Student: The target is a CRM domain-containing protein from Archaea, with this sequence: MMDKVVLGRLALDIPVSVQVGKNGISDALLKELGILLKKRKLIKVRLLRSFLGTSEKKETIEHLATVTQSQVVFARGNTFALYREKL

The starting nanobody, numbered sequentially along its chain, is: EVKLVESGGGLVQPGGSLRLSCAASGSGIYPIRMGWYRQTPGKQRDLVADIGLVGSTNYGDSVKGRFTISRDNTKNTVYLQMNSLKPEDTAVYYCYGRINARTEYWGQGTQVTVSS

A model of the two together, with the target as the first chain:
Amino acid sequence: MMDKVVLGRLALDIPVSVQVGKNGISDALLKELGILLKKRKLIKVRLLRSFLGTSEKKETIEHLATVTQSQVVFARGNTFALYREKL
Amino acid sequence: EVKLVESGGGLVQPGGSLRLSCAASGSGIYPIRMGWYRQTPGKQRDLVADIGLVGSTNYGDSVKGRFTISRDNTKNTVYLQMNSLKPEDTAVYYCYGRINARTEYWGQGTQVTVSS
Repeated sequence: MMDKVVLGRLALDIPVSVQVGKNGISDALLKELGILLKKRKLIKVRLLRSFLGTSEKKETIEHLATVTQSQVVFARGNTFALYREKL
Repeated sequence: EVKLVESGGGLVQPGGSLRLSCAASGSGIYPIRMGWYRQTPGKQRDLVADIGLVGSTNYGDSVKGRFTISRDNTKNTVYLQMNSLKPEDTAVYYCYGRINARTEYWGQGTQVTVSS
């Protein structure tokens, strides 16, 4: 099991793989996140301005981690990284 | 598009209770906030309650302590438990859901009447 601090540092060096925009939180988004997490374990996501004001950012990040069975290992601004240990 | 299916409402005596439901049906989109506004004739819609994806809530001052909003994300449905109803609660209750920074969907409205 890799340490969260190490994963957070690794997340600094990877590109954003998924953006969340005007279409919001959809079944298609959740499927894409699941596929990418299964394949890569560690992914970086950006919440676009078209998606949210600042008050919903924290809840959105928490929700996406929960429904994809992953953990948040990095969060800065509107960008965060999810890690799934299990395949 | 997201369609909001409302149920509940009706006529109840003062002091009674009602439970409203609102399901977001559509293309599999989960609103980041859902809840209710209410409106009496000639007035603007007022916030009753809303709830976020992980349960953060806002309540209008006139309903705090009497109304409880809850959310079931597996059913994409929000519920409003209304207790200790007063004649002043009489209004049309509109479910709403916001999916992004600017797009909101609204239900058709459900009449709630509190009268002796």

All structures and effects on binding here are computed predictions, not laboratory measurements.

What happens with the nanobody changes Y30V, L53H and S56R?

Tutor: Y30 lies along target I25, S26 and D27, L53 touches target H63, and both L53 and S56 hydrogen-bond to target E59. The mutant is predicted to bind far worse. It has no reliable placement on the target, so the contacts cannot show which change is responsible.

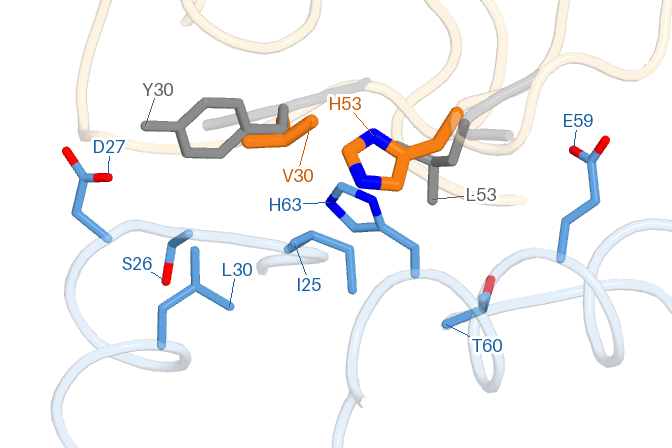
L53H and Y30V overlaid on the baseline pose near target I25, D27 and H63, with old side chains gray, new ones orange and target residues blue. The close-ups each come from a single predicted structure, whose polar contacts are dashed; only those that persist from model to model count as bonds in the text.

Student: What about V54R, I99V and A101N?

Tutor: V54 rests against target E59, E62 and H63, I99 grazes target K22, G24 and F51, and A101 pairs its backbone with target S50 and F51. The modelled interface improves, making this the baseline. R54 hydrogen-bonds to target H63 and reaches T66, while N101 bonds to the target's R49 backbone and contacts F51 and L52. V99 remains peripheral. The longer polar side chains plausibly help, though neither is tested alone.

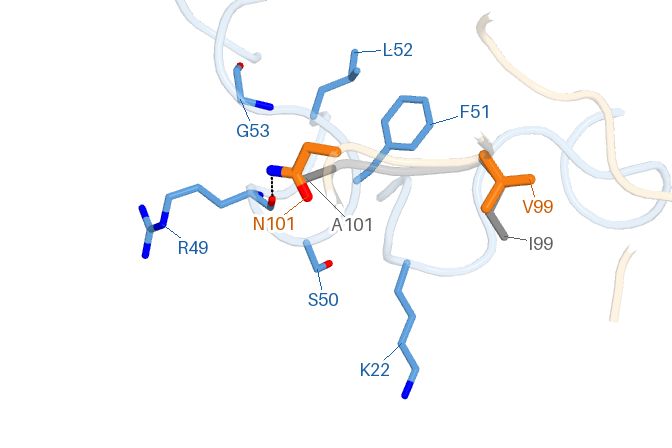
A101N and I99V beside target K22 and R49 through G53.

Student: And I29F, Y30A and G52L?

Tutor: I29 brushes target N23, I25 and S26, Y30 hydrogen-bonds to target I25 and D27, and G52 hardly reaches target E59. Affinity is expected to fall sharply. No dependable binding mode emerges; losing the tyrosine ring or crowding the other sites could explain it.

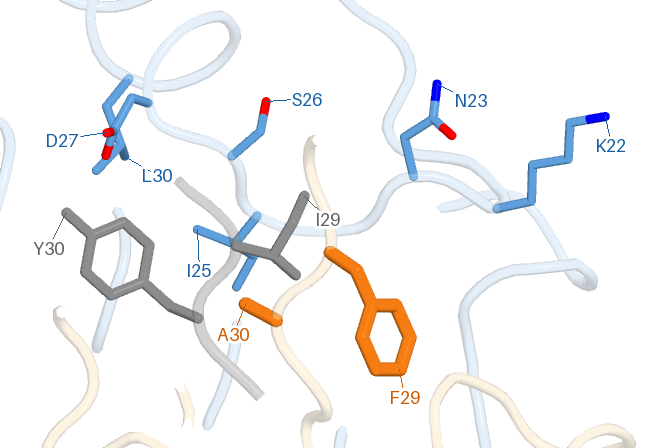
Y30A and I29F near target N23, I25, S26 and D27.

Student: How do I32H, R98E and N101S fare?

Tutor: I32 touches target F51, R98 forms a salt bridge with target E56, and N101 holds the target loop around F51. This mutant badly underperforms in silico, and its position is uncertain. A glutamate facing target E56 would probably be repelled, although the other changes may contribute.

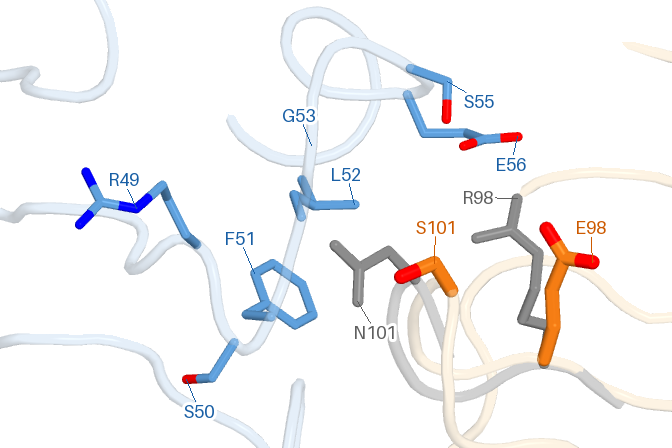
N101S and R98E overlaid on the baseline pose near target R49, F51 and E56.

Student: What do R33M and L53I do?

Tutor: R33 lies against target E56 and pairs its charge with target E59, while L53 contacts target E59 and H63. These changes are predicted to weaken binding greatly. I53 keeps similar contacts, but M33 finds no stable partner, and binder I32 leaves target F51. Removing a positive charge beside the acidic helix is the likelier cause.

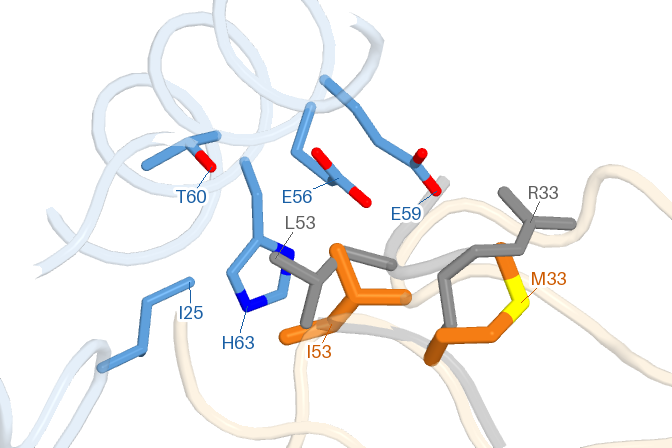
L53I and R33M with target E56, E59 and H63.

Student: And G55Q alone?

Tutor: G55 makes a backbone hydrogen bond to target E59. Predicted binding is essentially unchanged, so the baseline stays. Q55 only skims that glutamate, and binder R54 shifts its hydrogen bond from target H63 to T66. The glycine's bond appears dispensable.

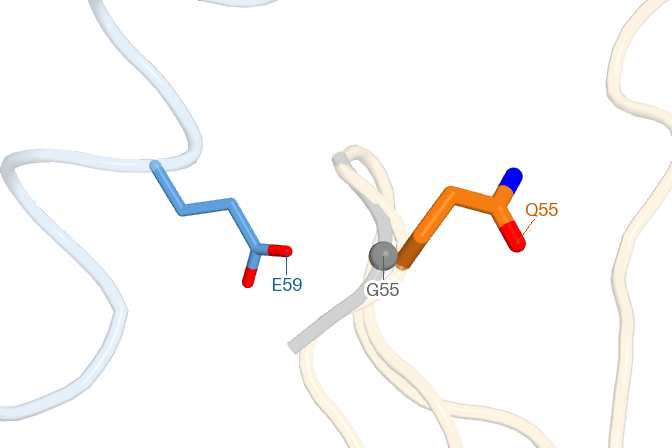
G55Q beside target E59.

Student: What about G28E, L53D and R54H?

Tutor: G28 pairs backbones with target D27. L53 and R54 contact target E59 and H63, with R54 also reaching target T66. The modelled interface deteriorates severely, leaving no trustworthy arrangement. New negative charges near target D27 and E59 may be to blame.

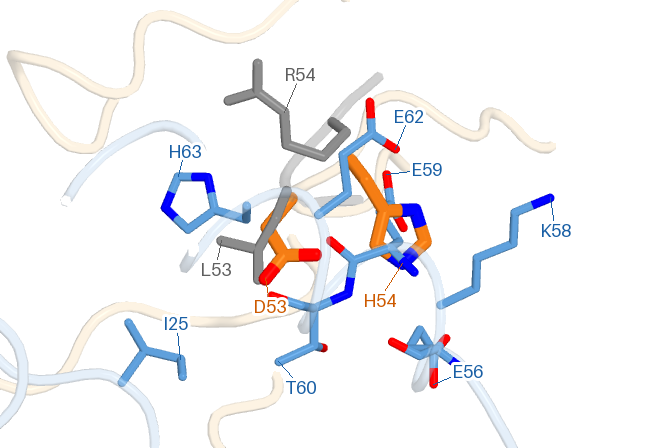
R54H and L53D overlaid on the baseline pose near target E59, E62 and H63.

Student: And G28R, G52R and R54T?

Tutor: G28 has that backbone bond to target D27, G52 sits just within reach of target E59, and R54 spans target E59, H63 and T66. The mutant is predicted to bind much worse. R28 and R52 gain salt bridges to target D27 and E59 respectively, but T54 touches only E59, and binder L53 and G55 lose their backbone bonds to it. Complementary charge apparently cannot make up for a disturbed fit along the helix.

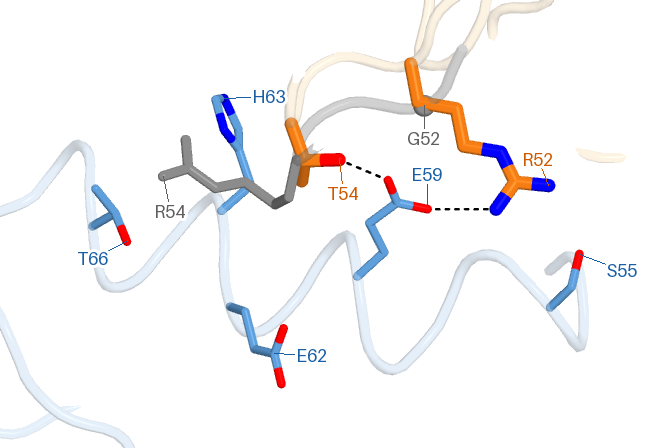
R54T and G52R with target S55, E59, H63 and T66.

Student: What does Y30M do by itself?

Tutor: Y30 covers target I25 through D27, hydrogen-bonding to D27 and the I25 backbone. The change is expected to reduce affinity substantially. M30 keeps the backbone bond and touches target I25 and H63, but gives up S26 and D27. This suggests that a flexible hydrophobic chain cannot replace the flat ring and its hydroxyl.

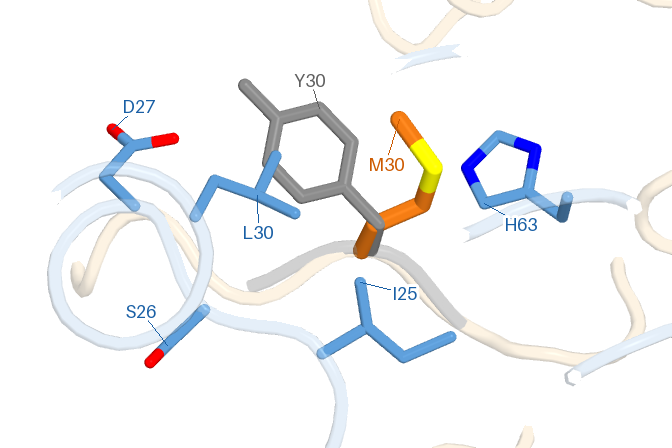
Y30M among target I25, S26, D27, L30 and H63.

Student: How about R98K with N100S?

Tutor: R98 makes the salt bridge to target E56, while N100 bonds to the target's K22 backbone and leans on F51. The pair is predicted to strengthen binding and joins the baseline. K98 preserves the bridge, S100 bonds to the backbones of both target K22 and S50, and binder N101 gains a backbone bond to S50. The smaller serine may let CDR3 settle between the two target loops, though its effect is not separated from the lysine's.

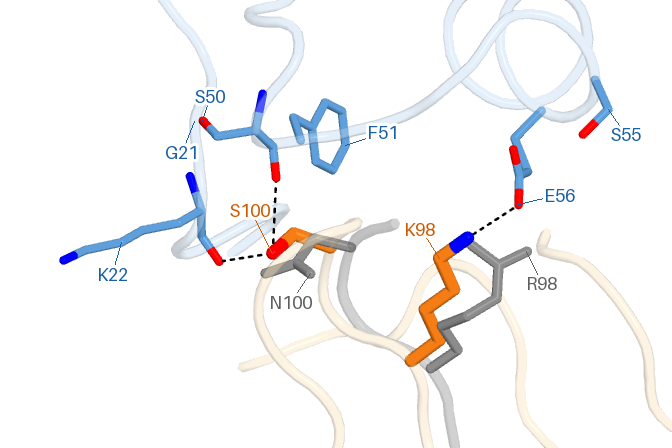
N100S and R98K with target K22, S50, F51 and E56.

Student: What happens with I32H, S56H and N101L?

Tutor: I32 contacts target F51 and E56, S56 hydrogen-bonds to target E59, and N101 engages target R49 through L52. In silico, this mutant underperforms by a wide margin. H32 retains only target F51, H56 loses the hydrogen bonds, and L101 keeps just its backbone pairing. The binder's K98 salt bridge also disappears, so several losses probably add up.

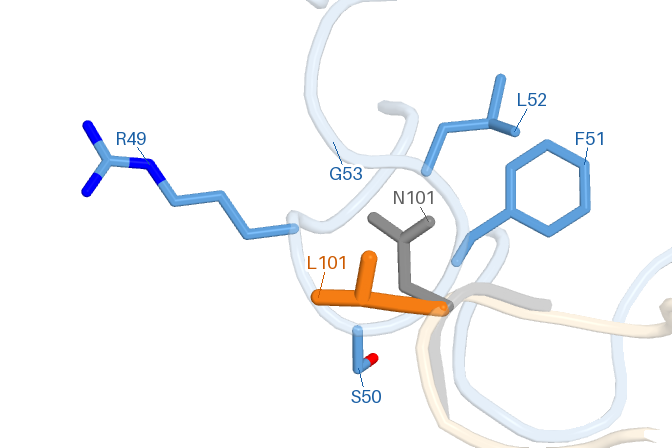
N101L beside target R49 through G53.

Student: And I29H, R33K and R54H?

Tutor: I29 touches target S26, R33 touches target E56, and R54 lies over target E59 and H63. Predicted binding weakens. H29 gains a bond to the target's N23 backbone and H54 stays on the helix, but K33 scarcely meets target E56, and binder G55 and S56 lose backbone bonds to target E59. Those losses seem to outweigh the gain.

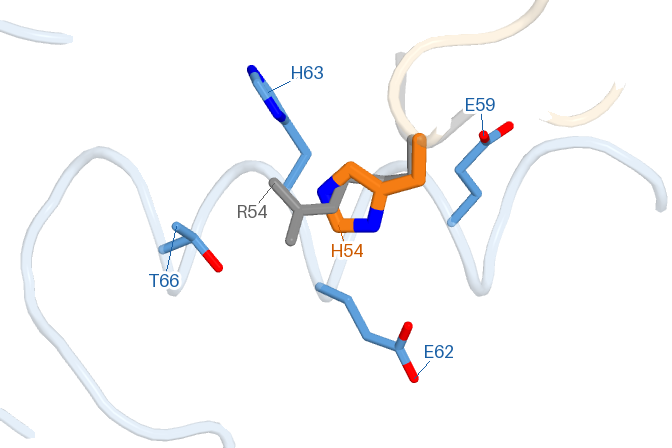
R54H with target E59, E62, H63 and T66.

Student: What about R33L and G55N?

Tutor: R33 rests on target E56, and the G55 backbone bonds to target E59. This mutant is predicted to bind worse. N55 keeps that bond, whereas L33 nearly loses contact. Since glutamine is tolerated at binder position 55, suspicion falls on the missing arginine.

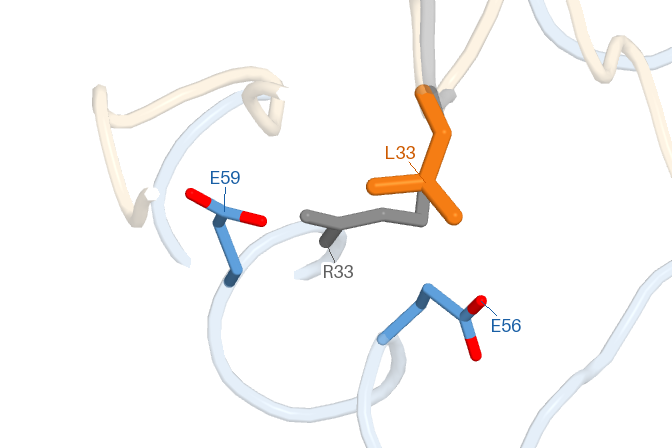
R33L near target E56 and E59.

Student: And G52Q alone?

Tutor: G52, having no side chain, makes only glancing contact with target E59. The change is expected to enhance affinity and is carried into the baseline. Q52 fits against target E56 and E59 and hydrogen-bonds to the target's S55 backbone. Binder R33 gains a hydrogen bond to target S55 and a salt bridge to E56, although binder L53 loses its backbone bond. Glutamine seems to fill unused space with a suitably polar, uncharged group.

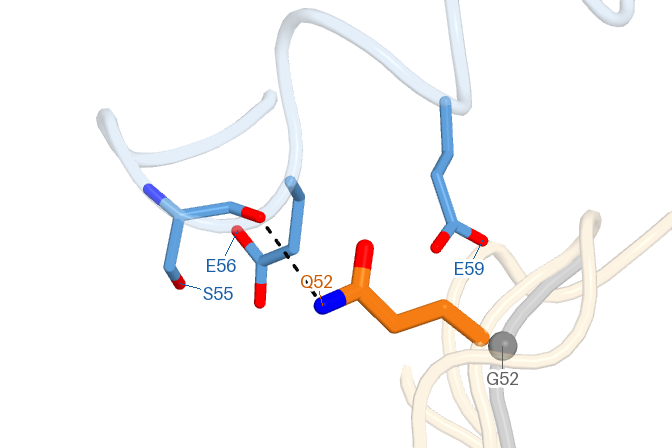
G52Q with target S55, E56 and E59.

Student: How do Y30H, I32M and L53H fare?

Tutor: Y30 now covers target I25 through D27 plus L30, I32 nestles among target I25, F51, L52 and E56, and L53 meets target T60 and H63. The modelled interface deteriorates drastically. Without a credible complex to inspect, I can only infer that these changes spoil a largely hydrophobic fit.

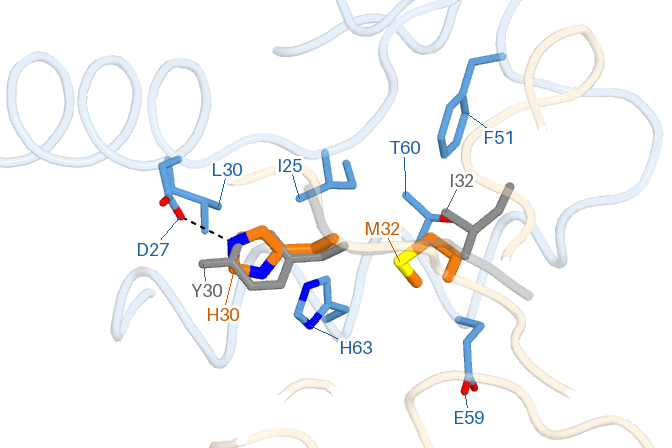
Y30H and I32M near target I25, D27, L30 and F51.

Student: What does T103G do?

Tutor: T103 hydrogen-bonds to the backbone of target K22. This single change is predicted to weaken binding severely, and the nanobody can no longer be placed with confidence. Glycine removes the hydroxyl and adds flexibility, so it may both break that bond and loosen CDR3.

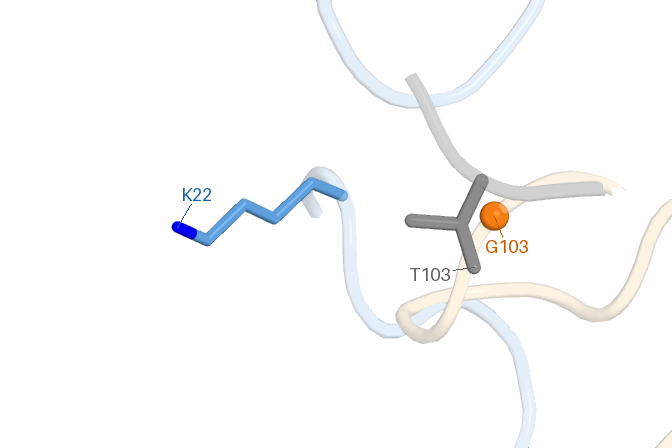
T103G overlaid on the baseline pose beside target K22.

Student: And Y30L?

Tutor: Y30 lies across target I25, S26, D27 and L30, with hydrogen bonds to I25 and D27. Expected affinity drops steeply, and no convincing binding mode remains. As with methionine, hydrophobic bulk appears insufficient where tyrosine offers an aromatic face and a polar tip.

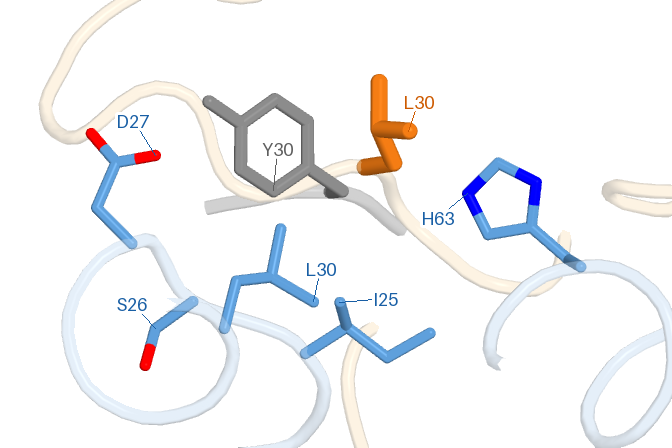
Y30L overlaid on the baseline pose near target I25, S26, D27 and L30.

Student: What about Q52E, S56G and S100T?

Tutor: Q52 bonds to the target's S55 backbone, S56 to target E59, and S100 to the backbones of target K22 and S50. The mutant is predicted to bind far worse, with its placement unresolved. A negative charge beside target E56 and E59 is a plausible cause, but the lost hydroxyl at binder position 56 or the extra methyl at 100 could also matter.

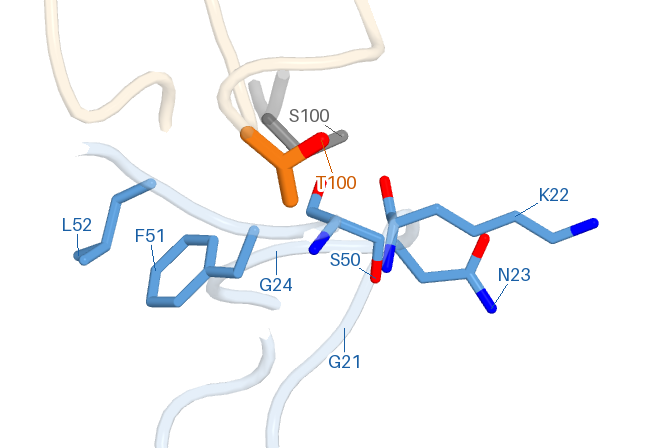
S100T overlaid on the baseline pose near target K22, S50 and F51.

Student: Which design comes out best, and what does this target want?

Tutor: The best carries G52Q, V54R, R98K, I99V, N100S and A101N. It has a confidently modelled interface and is predicted to bind far better than the starting nanobody. Its sequence is: EVKLVESGGGLVQPGGSLRLSCAASGSGIYPIRMGWYRQTPGKQRDLVADIQLRGSTNYGDSVKGRFTISRDNTKNTVYLQMNSLKPEDTAVYYCYGKVSNRTEYWGQGTQVTVSS

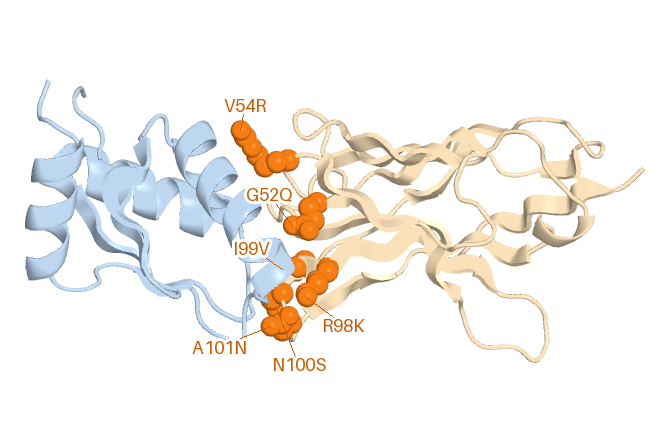
The final complex, with the target pale blue, the binder pale orange and side chains that differ from the start as orange spheres.

Tutor: In CDR1, the predictions favor tyrosine at position 30, against target I25 through D27, where both methionine and leucine are very costly. The best design also keeps hydrophobic I32 against target I25, F51 and L52, and L53 in CDR2 against target T60 and H63, though neither is tested alone.

Along the target's acidic helix, they favor well-placed positive charges and hydrogen-bond donors: binder R33 and K98 for target E56, Q52 for target S55, S56 for target E59, and R54 for target E62 and T66. Of these, only glutamine's benefit is isolated.

At the target loops around K22 and S50, they favor compact polar side chains that bond to exposed backbone, namely binder S100, N101 and T103.

They argue against replacing the binder's Y30 or putting glycine at 103 and, less certainly, against removing R33 or placing acidic residues opposite the target's own. Extra salt bridges look worthwhile only if the surrounding packing and backbone hydrogen bonds largely survive.